Biochemist: The target is a GDP-mannose pyrophosphatase from Planctomycetota, possibly a single domain of it: MELLLKSRKFDVVRERVVGRDGRDHVRDYVIHPGAVVILPMLDEERCLILRQRRPAVGQVLWELPAGTLDIPGESLEIAAARELEEETGHAAGRMERMCAFLTSPGILSEKITAFVAGDLRPTRQNLGPTEEIDVETRELSEVMEMVRDGRIVDGKSVVTLLWYEMRRSRGW

The starting design is a 72-residue minibinder: DEDESGMSAEELLEIFQQMLYVYAAQNPGEEGRRAYRIAQRRYRRMARDADLYSRAELIDAFMEIMRELAAN

Computed backbone of the complex, before any changes:
Amino acid sequence: MELLLKSRKFDVVRERVVGRDGRDHVRDYVIHPGAVVILPMLDEERCLILRQRRPAVGQVLWELPAGTLDIPGESLEIAAARELEEETGHAAGRMERMCAFLTSPGILSEKITAFVAGDLRPTRQNLGPTEEIDVETRELSEVMEMVRDGRIVDGKSVVTLLWYEMRRSRGW
Amino acid sequence: DEDESGMSAEELLEIFQQMLYVYAAQNPGEEGRRAYRIAQRRYRRMARDADLYSRAELIDAFMEIMRELAAN
């Protein structure tokens, strides 16, 4: 396995394999440390959601708070709480893991663990110098409509929101 | 429409399939596998006819499958 690019948050690698045709082929893919995504519930009906500028797609997207697991040794729960507080200025008294999923396993090793957070209290935002994030309070029902009508297209956010709605409909 | 401004139906169906796989991994017992098989069959029927649905209708139909799956 050959390293093609090393960056702050991921590596690009090349693997050489012998195909079913008996010939040498290469596969290029991204090694990613993984991430967390958090649905922050202010109460049973309201949540926090972000408007976040994403240079890679040249747009401002509606997203749930999320962050890359780039601190060695940090547990998923600690990372989720830290990222939530940094991006939204809210600390959580409760952090519950809901599910985990792969984002694009054909080219990327990223695994995202989704949480729901509760018992929020205001603290202070601590954004990185290039982050452009605005925090909004919205009714969960409105956010779900934004998923249904295509205003929310960020995949990790869609998975997390639909998963929570599934659980909530069982009487959560 | 969603092809012009957002996530395609194919991308949405991939999300739905991912959610079914996640459910199956969390519910490996015999009852979970039975419920998963029923849900997967319904999902495949929906996916085959996906072009007959709007985005909102696909999401609503899938969430009904998931609610029934989670109830078992």

Where does it sit?

Structural biologist: On a largely hydrophobic surface formed by the target's strand from M98 to L102 and its helical residues V158, V159, L162, W163 and M166. Binder helix 1 lays I15, Q18, M19, V22 and Q26 across it. Helix 3 runs from R55 and D60, beside target R148, through I59 and M63 to A70, beside target R170. The binder's M7, in the N-terminal loop, rests on target V153. Every structure and outcome here is a computed prediction, with no assay behind it.

Biochemist: Taking that design as the reference, what is the verdict on R55A+A56V?

Structural biologist: Strongly detrimental, by prediction. In the reference, R55 on helix 3 hydrogen-bonds to the target backbone at V147 and I152 and lies against R148 and G150, while A56 also touches R148. The mutant has no reliable placement, so its contacts are unknown. Alanine cannot make those side-chain hydrogen bonds, and a branched valine may crowd target R148, but either edit could be responsible. Neither is kept.

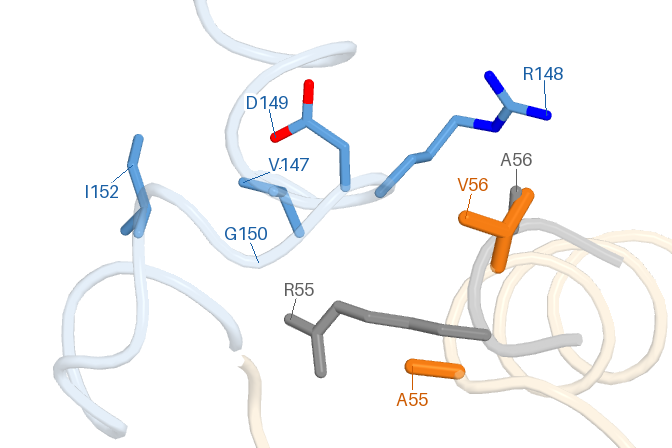
R55A+A56V beside target V147, R148, G150 and I152, with old side chains gray, new ones orange and target residues blue. Throughout, dashed lines are the polar contacts of just the one model drawn; the discussion ignores those that don't recur across predictions.

Biochemist: If Q18I+V22I goes into helix 1, is the complex more or less stable?

Structural biologist: About equally stable, as modelled. Q18 touches target F101 and hydrogen-bonds to the backbone of L102; I18 gives up that bond and contacts F101 and V159. I22 extends valine's contact with target W163 to C99 and F101. Binder I15 also trades target V158 for G155. The added hydrophobic contact may just offset what is lost, and the reference stays.

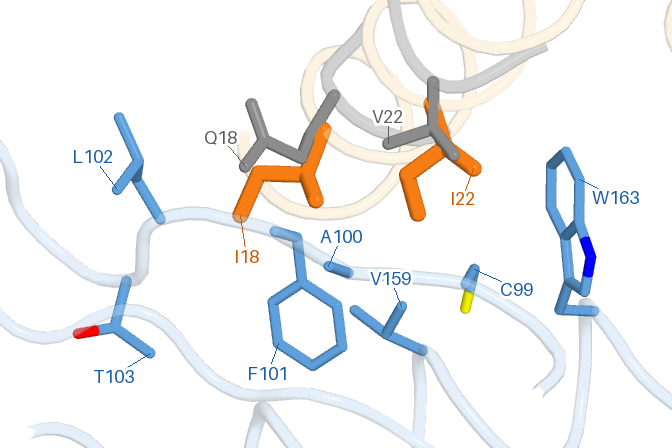
Q18I+V22I near target C99, F101, L102, V159 and W163.

Biochemist: Does F16I+Q26L+A56Y do anything to binding at all?

Structural biologist: Yes, it is predicted to weaken it severely. On helix 1, F16 only grazes target L162, but Q26 hydrogen-bonds to the backbone of M98 and leans on W163. Leucine cannot make that bond, and on helix 3 tyrosine puts a large ring where alanine meets target R148. With no trustworthy model of the complex, I can't divide the blame. All are dropped.

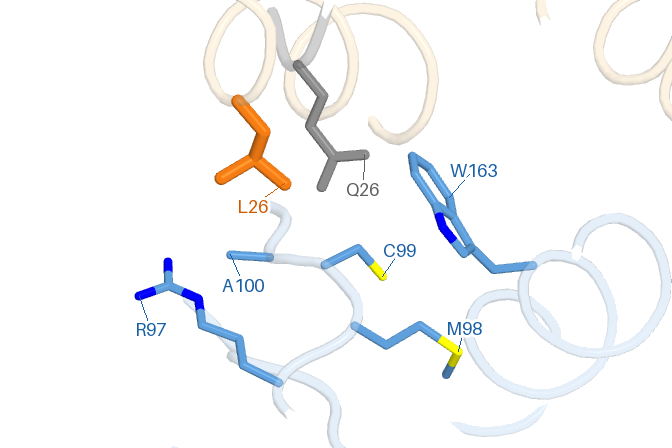
Q26L next to target M98, C99 and W163.

Biochemist: How would you characterise the binding outcome of D3A?

Structural biologist: Predicted binding is unchanged. D3, in the N-terminal loop, has no lasting contact with the target, and alanine merely brushes target D149. Removing a negative charge near that aspartate might seem helpful, but it makes no evident difference alone, so the reference stands.

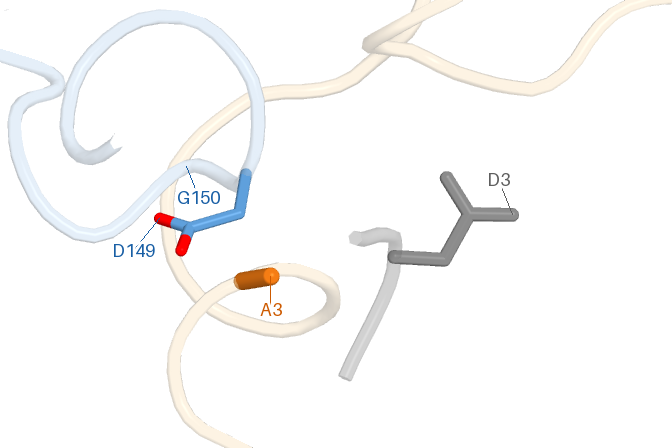
D3A near target D149 and G150, with the old binder laid onto the new pose.

Biochemist: Does A70H improve recognition of the target?

Structural biologist: No, recognition is expected to be unaffected. A70, at the end of helix 3, sits against target M166 and R170, whereas histidine settles against neither. That contact seems to be a dispensable one at the rim. The reference keeps alanine.

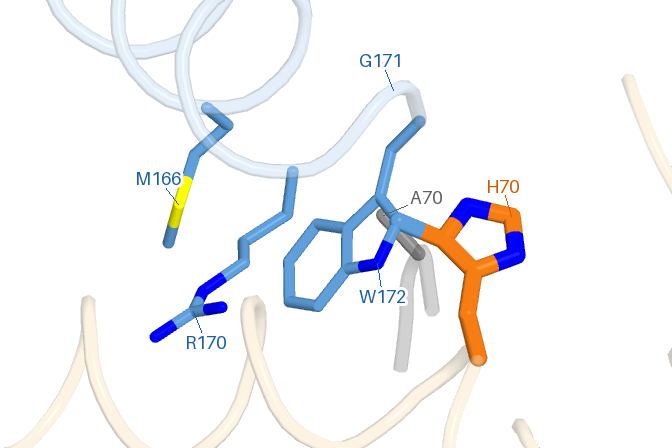
A70H beside target M166 and R170.

Biochemist: Verdict on I15R+Q18F+A56N?

Structural biologist: Highly detrimental in the prediction. I15 normally lies on target V158 and V159, and arginine would bring a charge onto that greasy patch. Phenylalanine cannot reproduce the hydrogen bond from Q18 to target L102, and asparagine enlarges position 56 beside target R148. These are only possible causes, since the mutant finds no convincing pose. It is discarded.

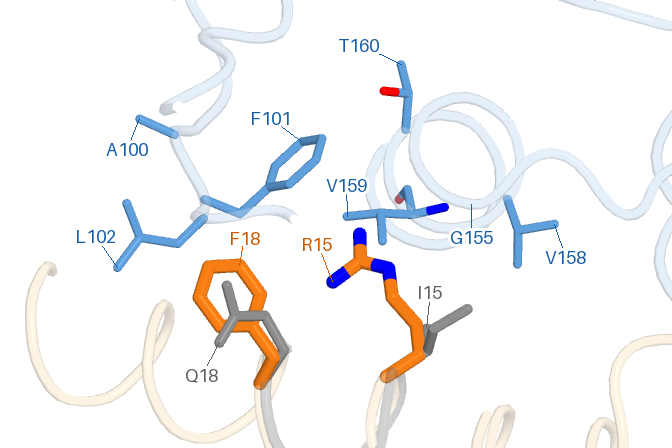
I15R+Q18F near target F101, L102, V158 and V159, with the mutant laid onto the earlier design's pose.

Biochemist: With D3A+G6A+V22I, would the complex be more or less stable?

Structural biologist: More stable, as computed. I22 again reaches target C99 and F101 as well as W163, so its extra carbon plausibly fills space between strand and helix. In the loop, position 3 has no persistent contact with either side chain, and A6 skims target V153 just as glycine does, though it may stiffen the chain. V22I shows the clearest change in contacts, but it is not isolated, so the credit is shared. This mutant becomes the reference.

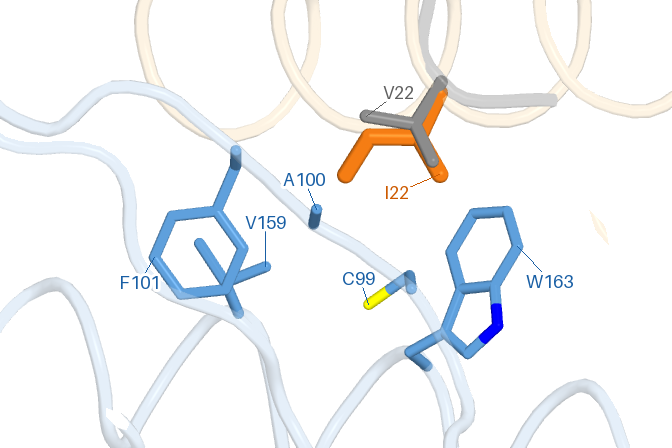
V22I among target C99, F101 and W163.

Biochemist: Does D1G affect binding at all?

Structural biologist: Not really, it's predicted to be neutral. Neither aspartate nor glycine at the binder's N-terminus engages the target. Binder Q18 loses its contact with target F101 in this model, at no apparent cost. The edit is not carried forward.

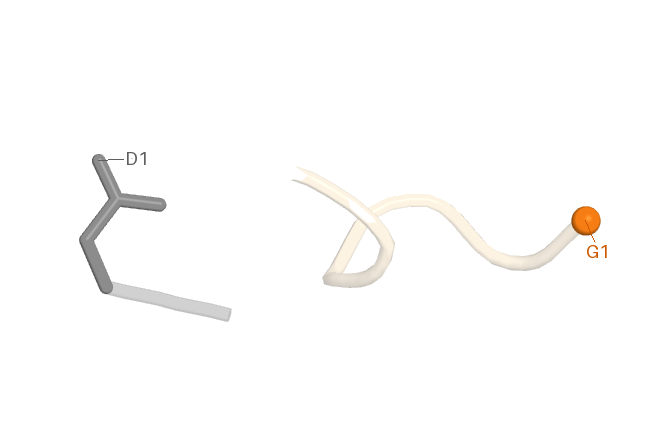
D1G, with the old binder laid onto the new pose and no target residue close enough to be drawn.

Biochemist: Characterise the outcome of I15V+M63A.

Structural biologist: Predicted binding is badly impaired. I15 on helix 1 covers target V158 and V159, and M63 on helix 3 spans L162, E165 and M166. Both edits shorten side chains on the hydrophobic face, and the mutant can no longer be placed with confidence. I infer that too little of that surface stays covered, though one edit could account for most of it. The reference is unchanged.

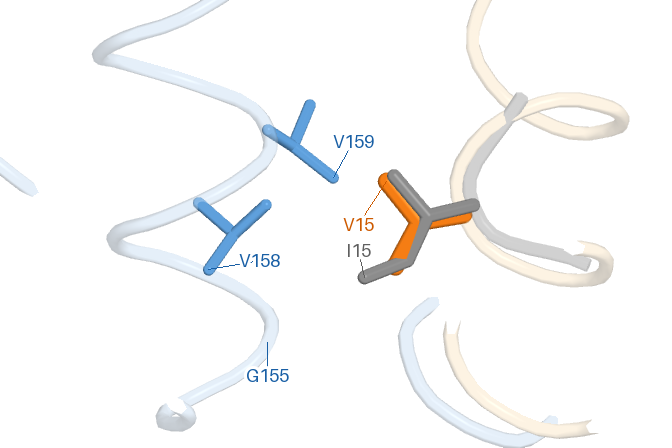
I15V facing target G155, V158 and V159.

Biochemist: Does M7L give better recognition?

Structural biologist: No, modelled recognition worsens sharply. Leucine in this loop still contacts target V153, as methionine does. The losses lie elsewhere: binder I15 leaves target V159, R55 loses its hydrogen bond to I152, and A56 comes away from R148. Perhaps the branched side chain fits less easily than flexible methionine and shifts the whole binder. M7 stays.

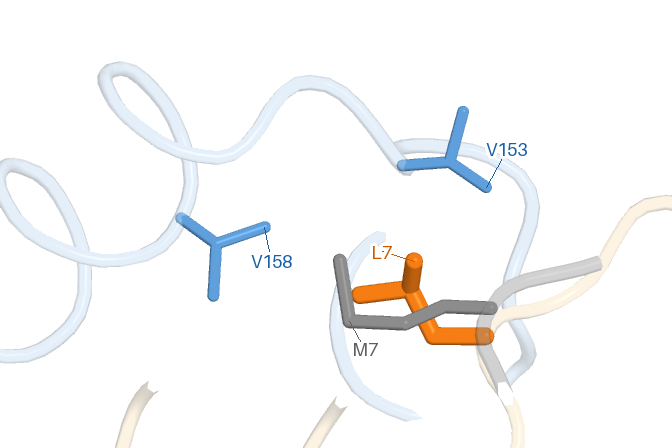
M7L against target V153 and V158.

Biochemist: And the verdict on I59F+R67S?

Structural biologist: Very detrimental, computationally. Both are on helix 3. I59 contacts target V147 and R148, while phenylalanine contacts R148 and L162. R67 lies along target R170, which serine scarcely reaches. Binder M19 gains target M166, but I15 loses V159, and R55 loses both its packing on R148 and its bond to I152. The ring may wedge the helix out of place, although the shortened residue 67 could also matter. Neither is retained.

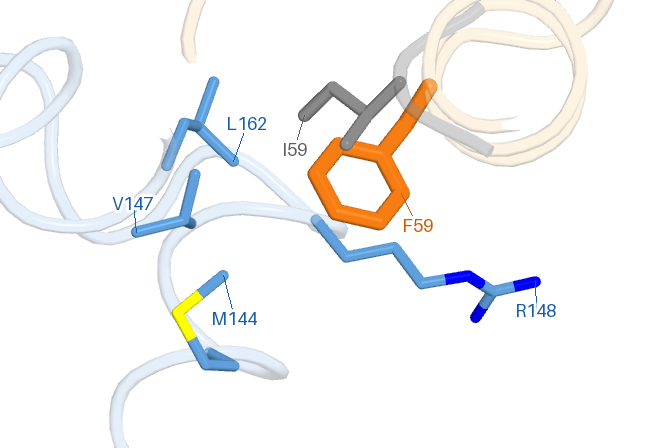
I59F among target M144, V147, R148 and L162.

Biochemist: If R55H goes in, is the complex more or less stable?

Structural biologist: More stable, the prediction says. Arginine hydrogen-bonds to the target backbone at V147 and I152; histidine bonds to the backbone of R148 instead, keeping the contact with G150 but not the packing on R148. Binder I59 shifts from target V147 toward L162. A compact ring may serve this stretch of backbone with less flexibility to give up. Position 55 evidently needs no arginine, and the earlier failure that includes alanine is compatible with its needing a hydrogen-bonding group. This is the new reference.

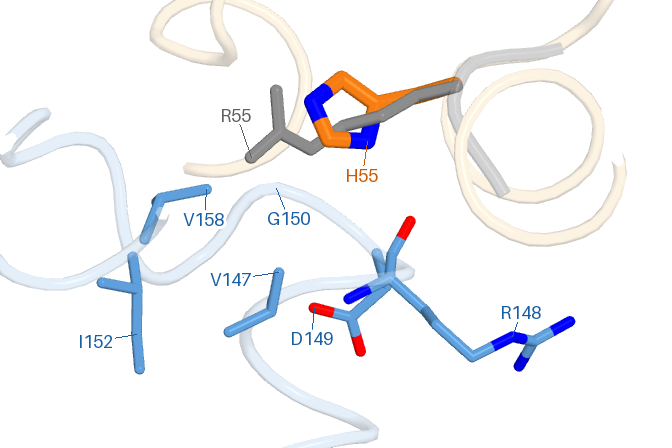
R55H beside target V147, R148, G150 and I152.

Biochemist: Does E2D+Q18I do anything to binding?

Structural biologist: Yes, it is expected to strengthen it. In the loop, E2 glances off target R151, and aspartate makes no stable contact. On helix 1, I18 again exchanges the hydrogen bond to target L102 for hydrophobic contact with V159, alongside F101. That suits the surface, yet Q18I+V22I is neutral in the starting design. The difference could come from E2D or from the other edits now present; the contacts don't settle it. Both edits join the reference.

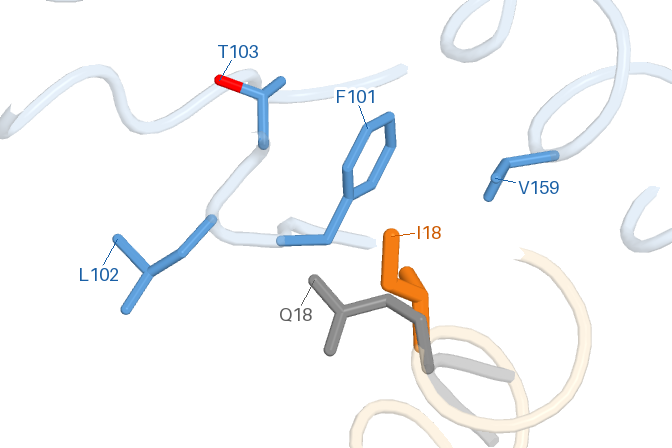
Q18I near target F101, L102 and V159.

Biochemist: How would you describe the outcome of E68D?

Structural biologist: Unchanged binding, as predicted. Position 68 on helix 3 has no sustained target contact with either side chain, and the edit preserves the charge. The reference keeps glutamate.

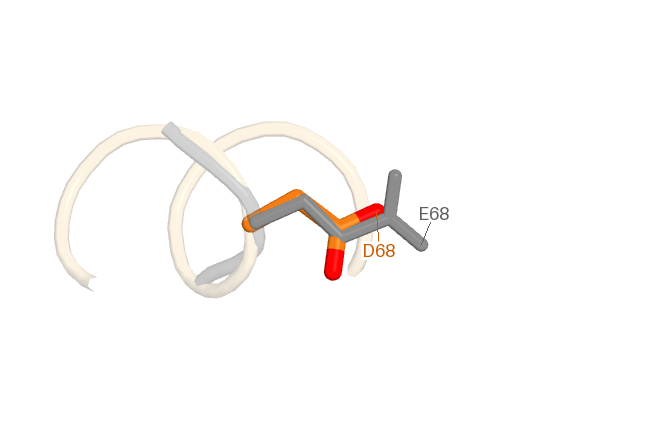
E68D, with no target residue close enough to be drawn.

Biochemist: Does Y21N+Y23F improve recognition?

Structural biologist: No, computed recognition is about the same. Position 21 on helix 1 stays clear of the target either way. Y23 is in marginal contact with target W163, while phenylalanine settles against W172. That new aromatic contact brings the pair no net gain, and neither edit is adopted.

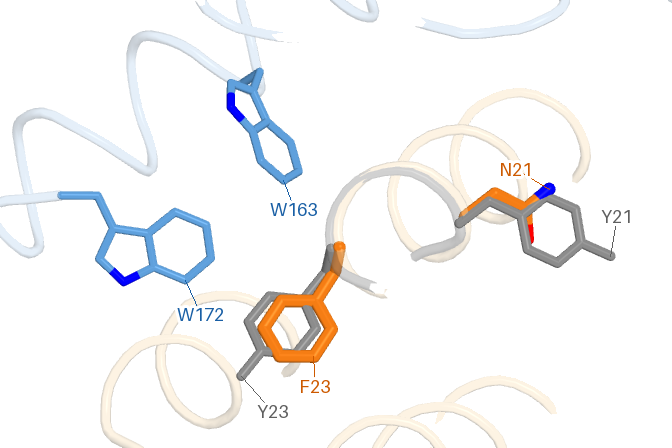
Y21N+Y23F with target W163 and W172.

Biochemist: Which design is best overall?

Structural biologist: The one carrying E2D+D3A+G6A+Q18I+V22I+R55H, predicted to bind far better than the start and with a confidently modelled interface: DDAESAMSAEELLEIFQIMLYIYAAQNPGEEGRRAYRIAQRRYRRMARDADLYSHAELIDAFMEIMRELAAN

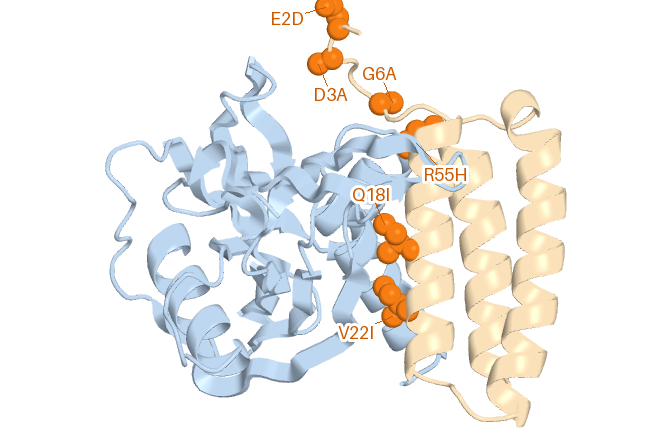
The whole final complex, with the target pale blue, the binder pale orange and side chains that differ from the start as orange spheres.

Biochemist: So what does this target want from a binder?

Structural biologist: The predictions favor a continuous hydrophobic face with polar contacts at its edges. On helix 1, that means I15, I18, M19 and I22 covering target C99, F101, V159, L162 and W163. On helix 3, I59, M63 and M66 cover target V147, L162, W163 and M166. At the edges, binder Q26 bonds to the backbone of target M98, while H55 and A56 bond to the backbone of R148 and D60 forms a salt bridge with its side chain. The clearest single-edit preferences are histidine over arginine at 55 and methionine over leucine at 7.

The predictions argue against enlarging A56, charging or shrinking I15, trimming M63, putting a ring at 59, or removing the hydrogen-bonding groups at 26 and 55, though each warning comes from combined edits. Binder positions 1, 3, 21, 23, 68 and 70 tolerate the substitutions tried and appear to offer little predicted affinity by themselves.